# Minibinder substitutions against a Noviherbaspirillum thermonuclease

The target is a thermonuclease family protein from Noviherbaspirillum.

Target sequence: MKLSHRSASFLFIGTLLTSSVAYAEKVKSIEDGNTMTILLDERPVLLKLAHIDAPEKKQAFGEASRQALAELCLGKNAVLQNKQFDYAGTLVAVVQCDGNEANRIQVERGFAWVDPKHNNDLSLPALEAMARRDRRGLWSEDDPTPPWKFRRSGRKTKLSQVRHSDDAICFVDKWGSYRIVDGDRRYGC

Starting binder sequence: NDEDDDELAEEINFLVAHIIVELQKPVPDKAKLKEMIDEALDIADEGDFDGAGEELKKLKAAQ

A model of the two together, with the target as the first chain:
Amino acid sequence: MKLSHRSASFLFIGTLLTSSVAYAEKVKSIEDGNTMTILLDERPVLLKLAHIDAPEKKQAFGEASRQALAELCLGKNAVLQNKQFDYAGTLVAVVQCDGNEANRIQVERGFAWVDPKHNNDLSLPALEAMARRDRRGLWSEDDPTPPWKFRRSGRKTKLSQVRHSDDAICFVDKWGSYRIVDGDRRYGC
Amino acid sequence: NDEDDDELAEEINFLVAHIIVELQKPVPDKAKLKEMIDEALDIADEGDFDGAGEELKKLKAAQ
């Protein structure tokens, strides 16, 4: 058996800058704090960041979370790791934008929760705990509503004036259940 | 129900955060780690947190 020595010469050709095929999906738009549209083979594809769940667009800090992801990724080339498809066929991945892991940074800066239903990175809950301790981003509010709970309350939302409760009066809006404490909304009834 | 699921989600994230903090200590308390990991595995099973559950099993085996 012979081994062909077509060796080093072809590496130069293979490393022509056309090897741009090995990265990078251009980030076309940011939909919310964990969702973007990328160009995959020139086609727009919806991509969700793995492990995390960001505030909805209409939720408190939803726009701030979206803008934080846009600062990291918009108009840049994204490198995708651990690609999967969810039940709806949406692409889910760990996303590197200019060498920065957007999934982790969104949690670390207080712009997303760790989603325990879909998290397999055990390092993320500690970063969330630090963001909570330091009151970063969405953690600057007392007891912020997680997006999965917000989505459920939105399906049941009516503009209730008052609930019958001996202990507290709770109101319901499209961002969740809340009570008034010293003139401020406190989510988490 | 949904409220139980929300509590399990908070509990597992809380426990995993404490496990990681303990692992980062110069001299981790192995008995405390075992207790927290076992509890987190129980919560992962009850909440169907399969990703965290698989990683916690690997972590337990490495202790």

All structures and binding changes described here are computed predictions, not laboratory measurements.

## 1. A9D

A9, in the binder's first helix, rests against target P116. Aspartate here brings a large predicted loss, and the starting sequence remains the working design. The variant cannot be placed reliably on the target, probably because a charged group is costly to bury against a proline ring.

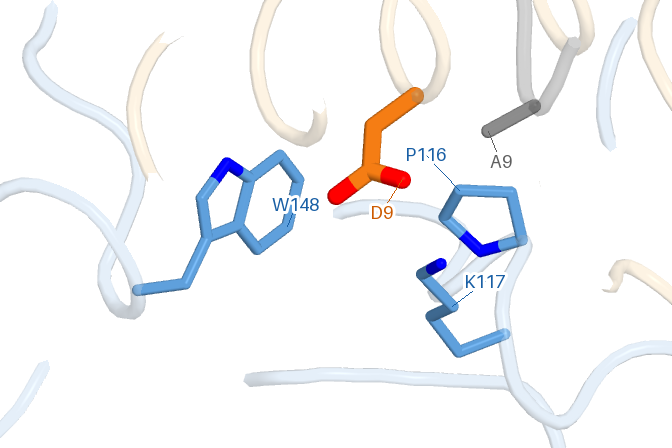
A9D near target P116, K117 and W148, with the old side chain gray, the new one orange and target residues blue. Throughout, dashed lines are the polar contacts of just the one model drawn; the discussion ignores those that don't recur across predictions.

## 2. E3A

E3, early in helix 1, has no persistent contact with the target. With alanine, predicted affinity falls sharply, and the substitution is dropped. A3 makes no lasting contact either, so the contacts do not explain the loss.

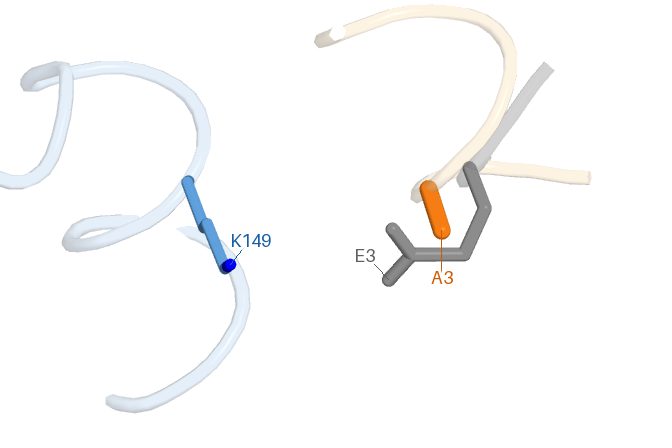
E3A beside target K149.

## 3. I20M

I20, further along helix 1, lies against target L122 and A126. The methionine variant is predicted to bind more tightly and becomes the working design. M20 touches only L122, so the gain may come from a flexible, unbranched side chain fitting that leucine better.

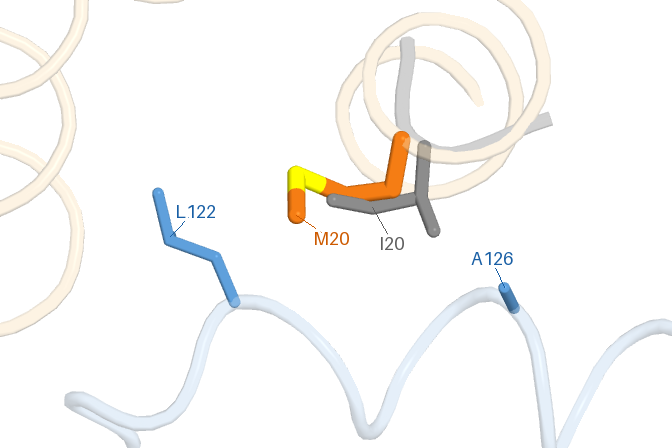
I20M with target L122 and A126.

## 4. D2E, A17Y and F49D

In helix 1, D2 forms a salt bridge with target R152, and A17 meets target P125 and A126. F49, in a binder loop, covers target P116 and K117. Predicted affinity is far lower with these substitutions, and none is kept. No dependable pose emerges. Tyrosine may crowd the target helix, or aspartate may spoil a nonpolar contact, but the effects cannot be separated.

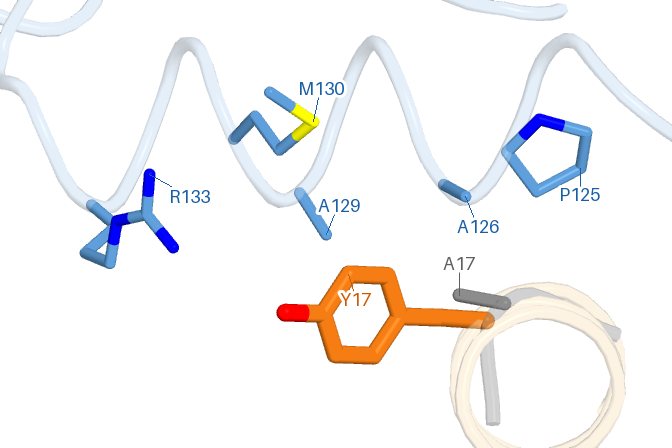
A17Y overlaid on the earlier design's pose, near target P125, A126, A129, M130 and R133.

## 5. N13D

N13, in helix 1, hydrogen-bonds to the backbone of target V114 and touches V114 and P125. Aspartate is predicted to be very harmful and is discarded. The binder's placement becomes uncertain. Aspartate has nearly the same shape as asparagine, but it cannot donate a side-chain hydrogen bond and probably puts a charge in a partly buried spot.

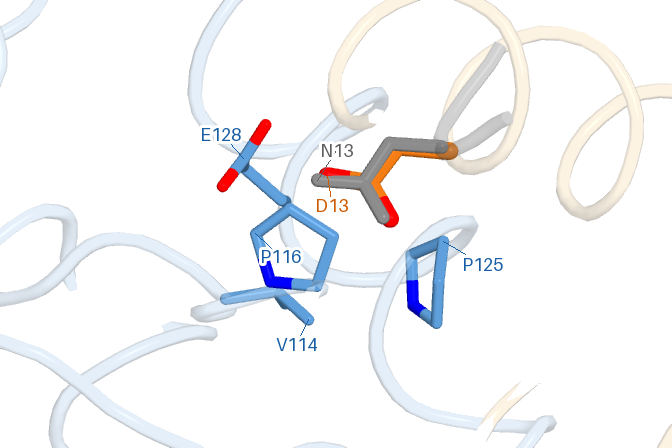
N13D overlaid on the earlier design's pose, with target V114, P116, P125 and E128.

## 6. D2L, A17F and A52F

D2 pairs with target R152, A17 faces target P125 and A126, and A52 in helix 3 makes a backbone hydrogen bond with target N119. The result is a large predicted loss, leaving the working design unchanged. The complex has no convincing arrangement. Leucine cannot form the salt bridge, and either phenylalanine could be too bulky, though no single cause is isolated.

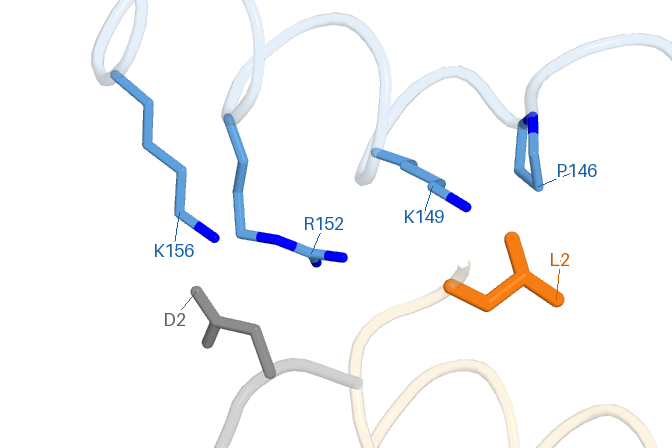
D2L overlaid on the earlier design's pose, near target P146, K149, R152 and K156.

## 7. A52G

Binder A52 bonds to target N119 from backbone to backbone. The glycine variant is predicted to bind much more weakly and is set aside. Yet that bond survives, and binder D50 gains a backbone bond with target K117. The contacts offer no explanation, although glycine may loosen helix 3.

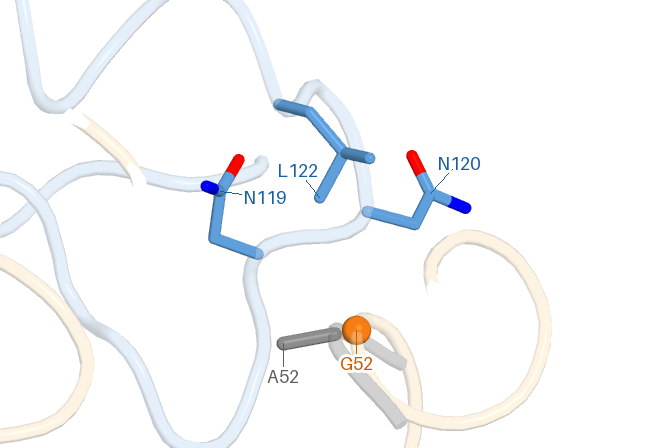
A52G with target N119, N120 and L122.

## 8. A17Q

The methyl group of binder A17 sits against target P125 and A126. Predicted affinity falls steeply with glutamine, so alanine stays. No reliable pose is found. Together with the tyrosine and phenylalanine variants, this suggests that the helices approach too closely here for a larger side chain.

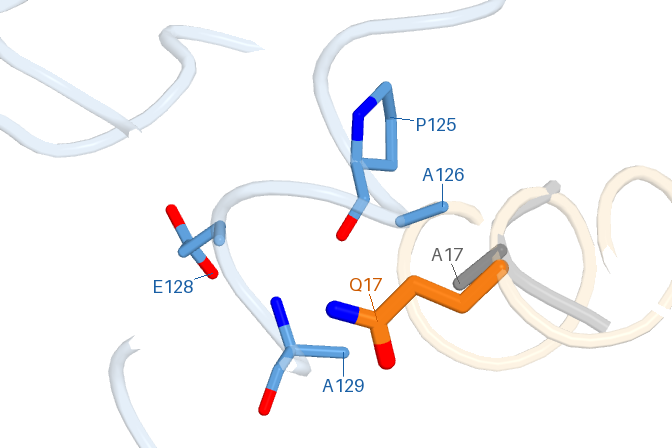
A17Q overlaid on the earlier design's pose, with target P125, A126, E128 and A129.

## 9. N13Q, G51Y and A52Q

Binder N13 bonds to the target's V114 backbone and touches P125. In helix 3, G51 only grazes target N119 and N120, while A52 holds its backbone bond with N119. The combination gives a predicted gain, and all three substitutions join the working design.

Q13 gives up the hydrogen bond but touches target P116 as well as V114 and P125. Y51 lies along target H118, N119 and N120. Q52 keeps the backbone bond, adds hydrogen bonds to N119 and the P116 backbone, and contacts N119 and L122. Fuller coverage of this target loop is the likely reason, though no substitution can be credited alone.

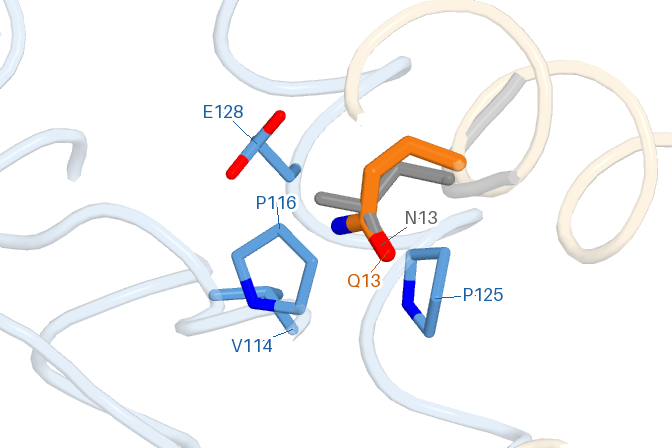
N13Q with target V114, P116, P125 and E128.

## 10. M20W

Binder M20 touches target L122. With tryptophan, predicted affinity rises, and W20 is carried forward. Its ring spans target L122, S123 and A126, and farther away binder D2 gains a salt bridge with target K156. The broad ring probably covers the start of the target helix better than methionine does.

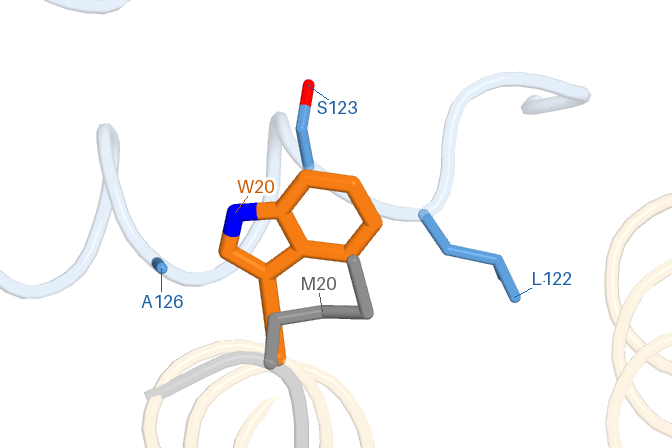
M20W with target L122, S123 and A126.

## 11. E10A, F49I and Y51F

In the working design, E10 in helix 1 forms a salt bridge with target R132. F49 covers target P116 and K117, and Y51 now rests against target K117, H118 and N120. Together the substitutions are predicted to be strongly harmful, and they are not retained.

A10 and I49 have no stable contacts, and F51 shifts to target P116 and K117. Binder D6 picks up contact with target K149, but the D2 salt bridge to target K156 disappears, as do the bonds from binder G47 to K117 and from binder Q52 to P116. The binder seems to sit differently on the loop, and any of the substitutions could be responsible.

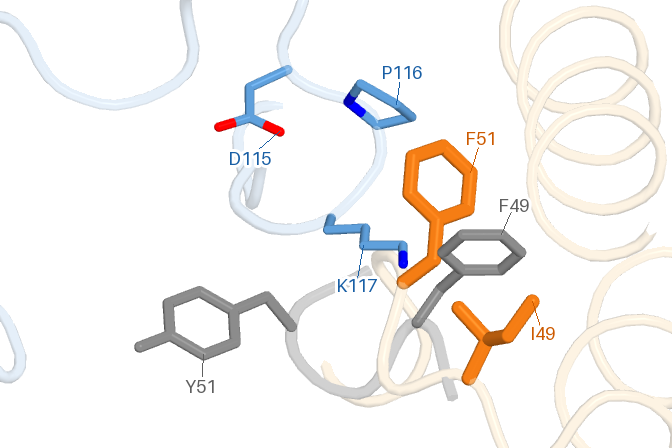
Y51F and F49I near target D115, P116 and K117, with the old binder overlaid on the new pose.

## 12. F49L, L56I and L59M

Binder F49 contacts target P116 and K117. In helix 3, L56 rests against target L122, which L59 just brushes. Predicted affinity is much lower, and the working design stands. The variant has no trustworthy pose. All the new residues are hydrophobic, so shape probably matters at one or more of these positions.

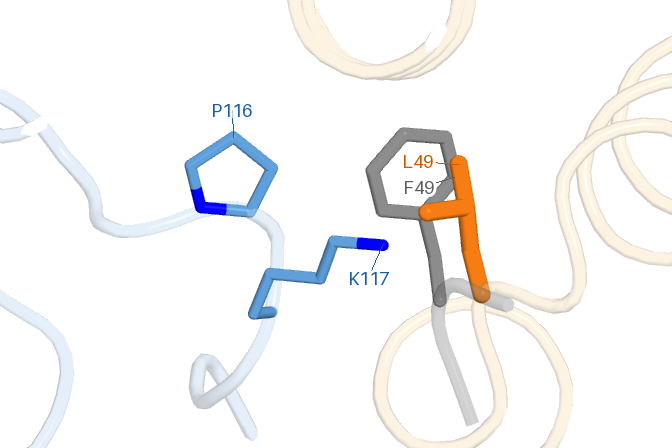
F49L overlaid on the earlier design's pose, with target P116 and K117.

## 13. Q13N, W20S and Y51G

Binder Q13 touches target V114, P116 and P125, W20 spans L122, S123 and A126, and Y51 meets K117, H118 and N120. This variant is predicted to bind more weakly and is not adopted.

N13 recovers its bond to V114, S20 bonds to the L122 backbone, and G51 bonds to the K117 backbone. Binder D6 and I12 gain contact with target K149 and P116, respectively. Binder G47 loses its bond to K117, and binder Q52 now bonds to P116 through its own backbone. The new interactions apparently fail to make up for the surface lost with the aromatic rings, though the effects are not separable.

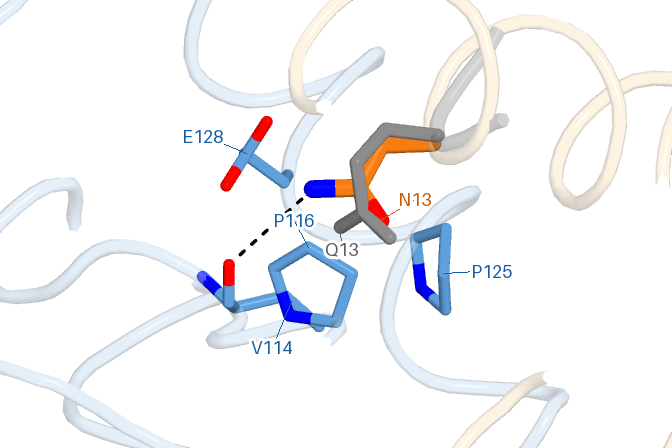
Q13N with target V114, P116, P125 and E128.

## 14. E55D

E55, in helix 3, lies against target N120 and L122. Predicted affinity falls with aspartate, so glutamate stays. D55 reaches only L122, and binder Q52 loses its backbone bond with target N119. Since the charge is unchanged, the shorter reach is the likely cause.

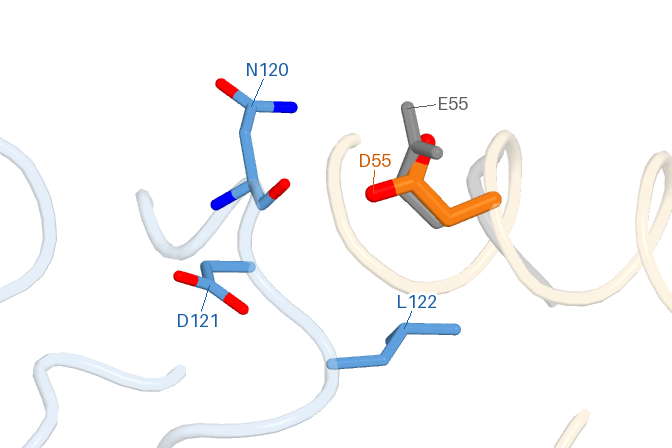
E55D with target N120, D121 and L122.

## 15. F49W

The ring of binder F49 covers target P116 and K117. Tryptophan gives a predicted loss and is left out. W49 touches only K117, while binder G47 loses its bond to K117 and binder D2 its salt bridge with target K156. The larger ring may fit poorly against the proline and nudge the binder out of place.

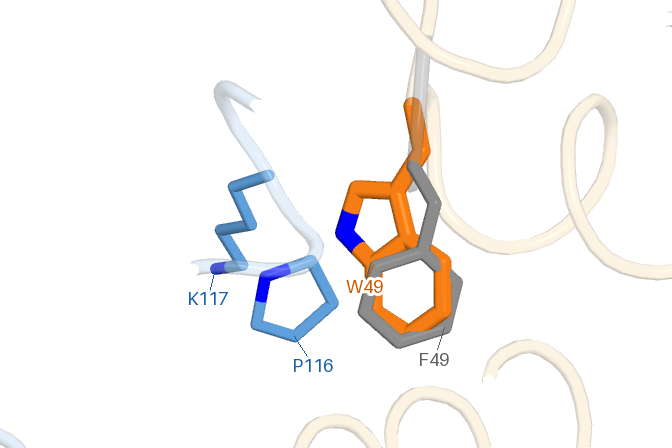
F49W with target P116 and K117.

## 16. W20L

Binder W20 spreads over target L122, S123 and A126. Predicted affinity is far lower with leucine, and tryptophan is retained. L20 touches only S123, and the salt bridge from binder D2 to target K156 is lost. Losing contact with L122 may matter more than size, since isoleucine, methionine and even serine all reach that residue.

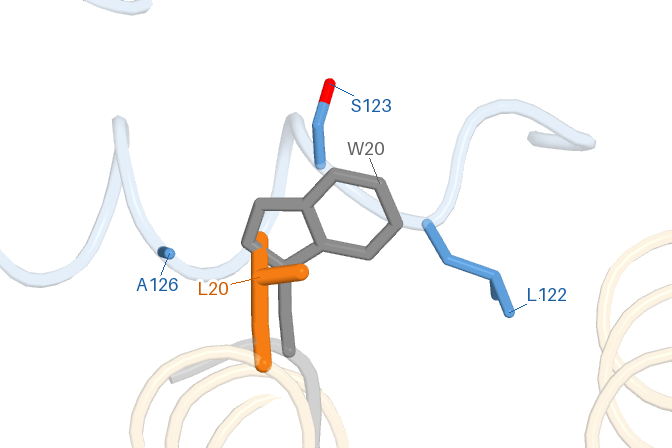
W20L with target L122, S123 and A126.

## The final design

The best design comes from step 10. It differs from the start by N13Q, I20W, G51Y and A52Q, and is predicted to bind much more tightly, with a confidently modelled interface.

Final sequence: NDEDDDELAEEIQFLVAHIWVELQKPVPDKAKLKEMIDEALDIADEGDFDYQGEELKKLKAAQ

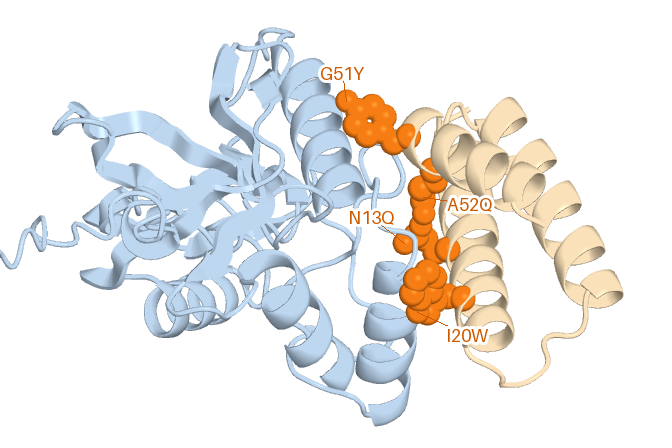
The whole final complex, with the target pale blue, the binder pale orange and the side chains that differ from the start shown as orange spheres.

## What the target wants

The predictions favor a binder that closely covers the target's loop from V114 to L122 and the helix that follows. On binder helix 1, they favor small residues at positions 9 and 17, facing target P116 and P125/A126, and a neutral amide at 13. Position 20 does best with tryptophan across target L122, S123 and A126. Binder V16 and L56 supply further nonpolar contact with L122.

Along the target loop, the favored arrangement has binder F49 against P116 and K117, a backbone bond from G47 to K117, and the full length of E55 reaching N120. Binder Y51 and Q52 add surface and hydrogen bonds, although their predicted benefit appears only together with Q13. At the edge, acidic binder residues D2, D6 and E10 pair with target R152, K156 and R132, but their individual contributions are untested.

The predictions argue against aspartate at 9, 13 or 55, larger residues at 17, leucine at 20, glycine at 52, and any of the tested replacements for F49. They also favor keeping E3, even though it makes no lasting contact with the target.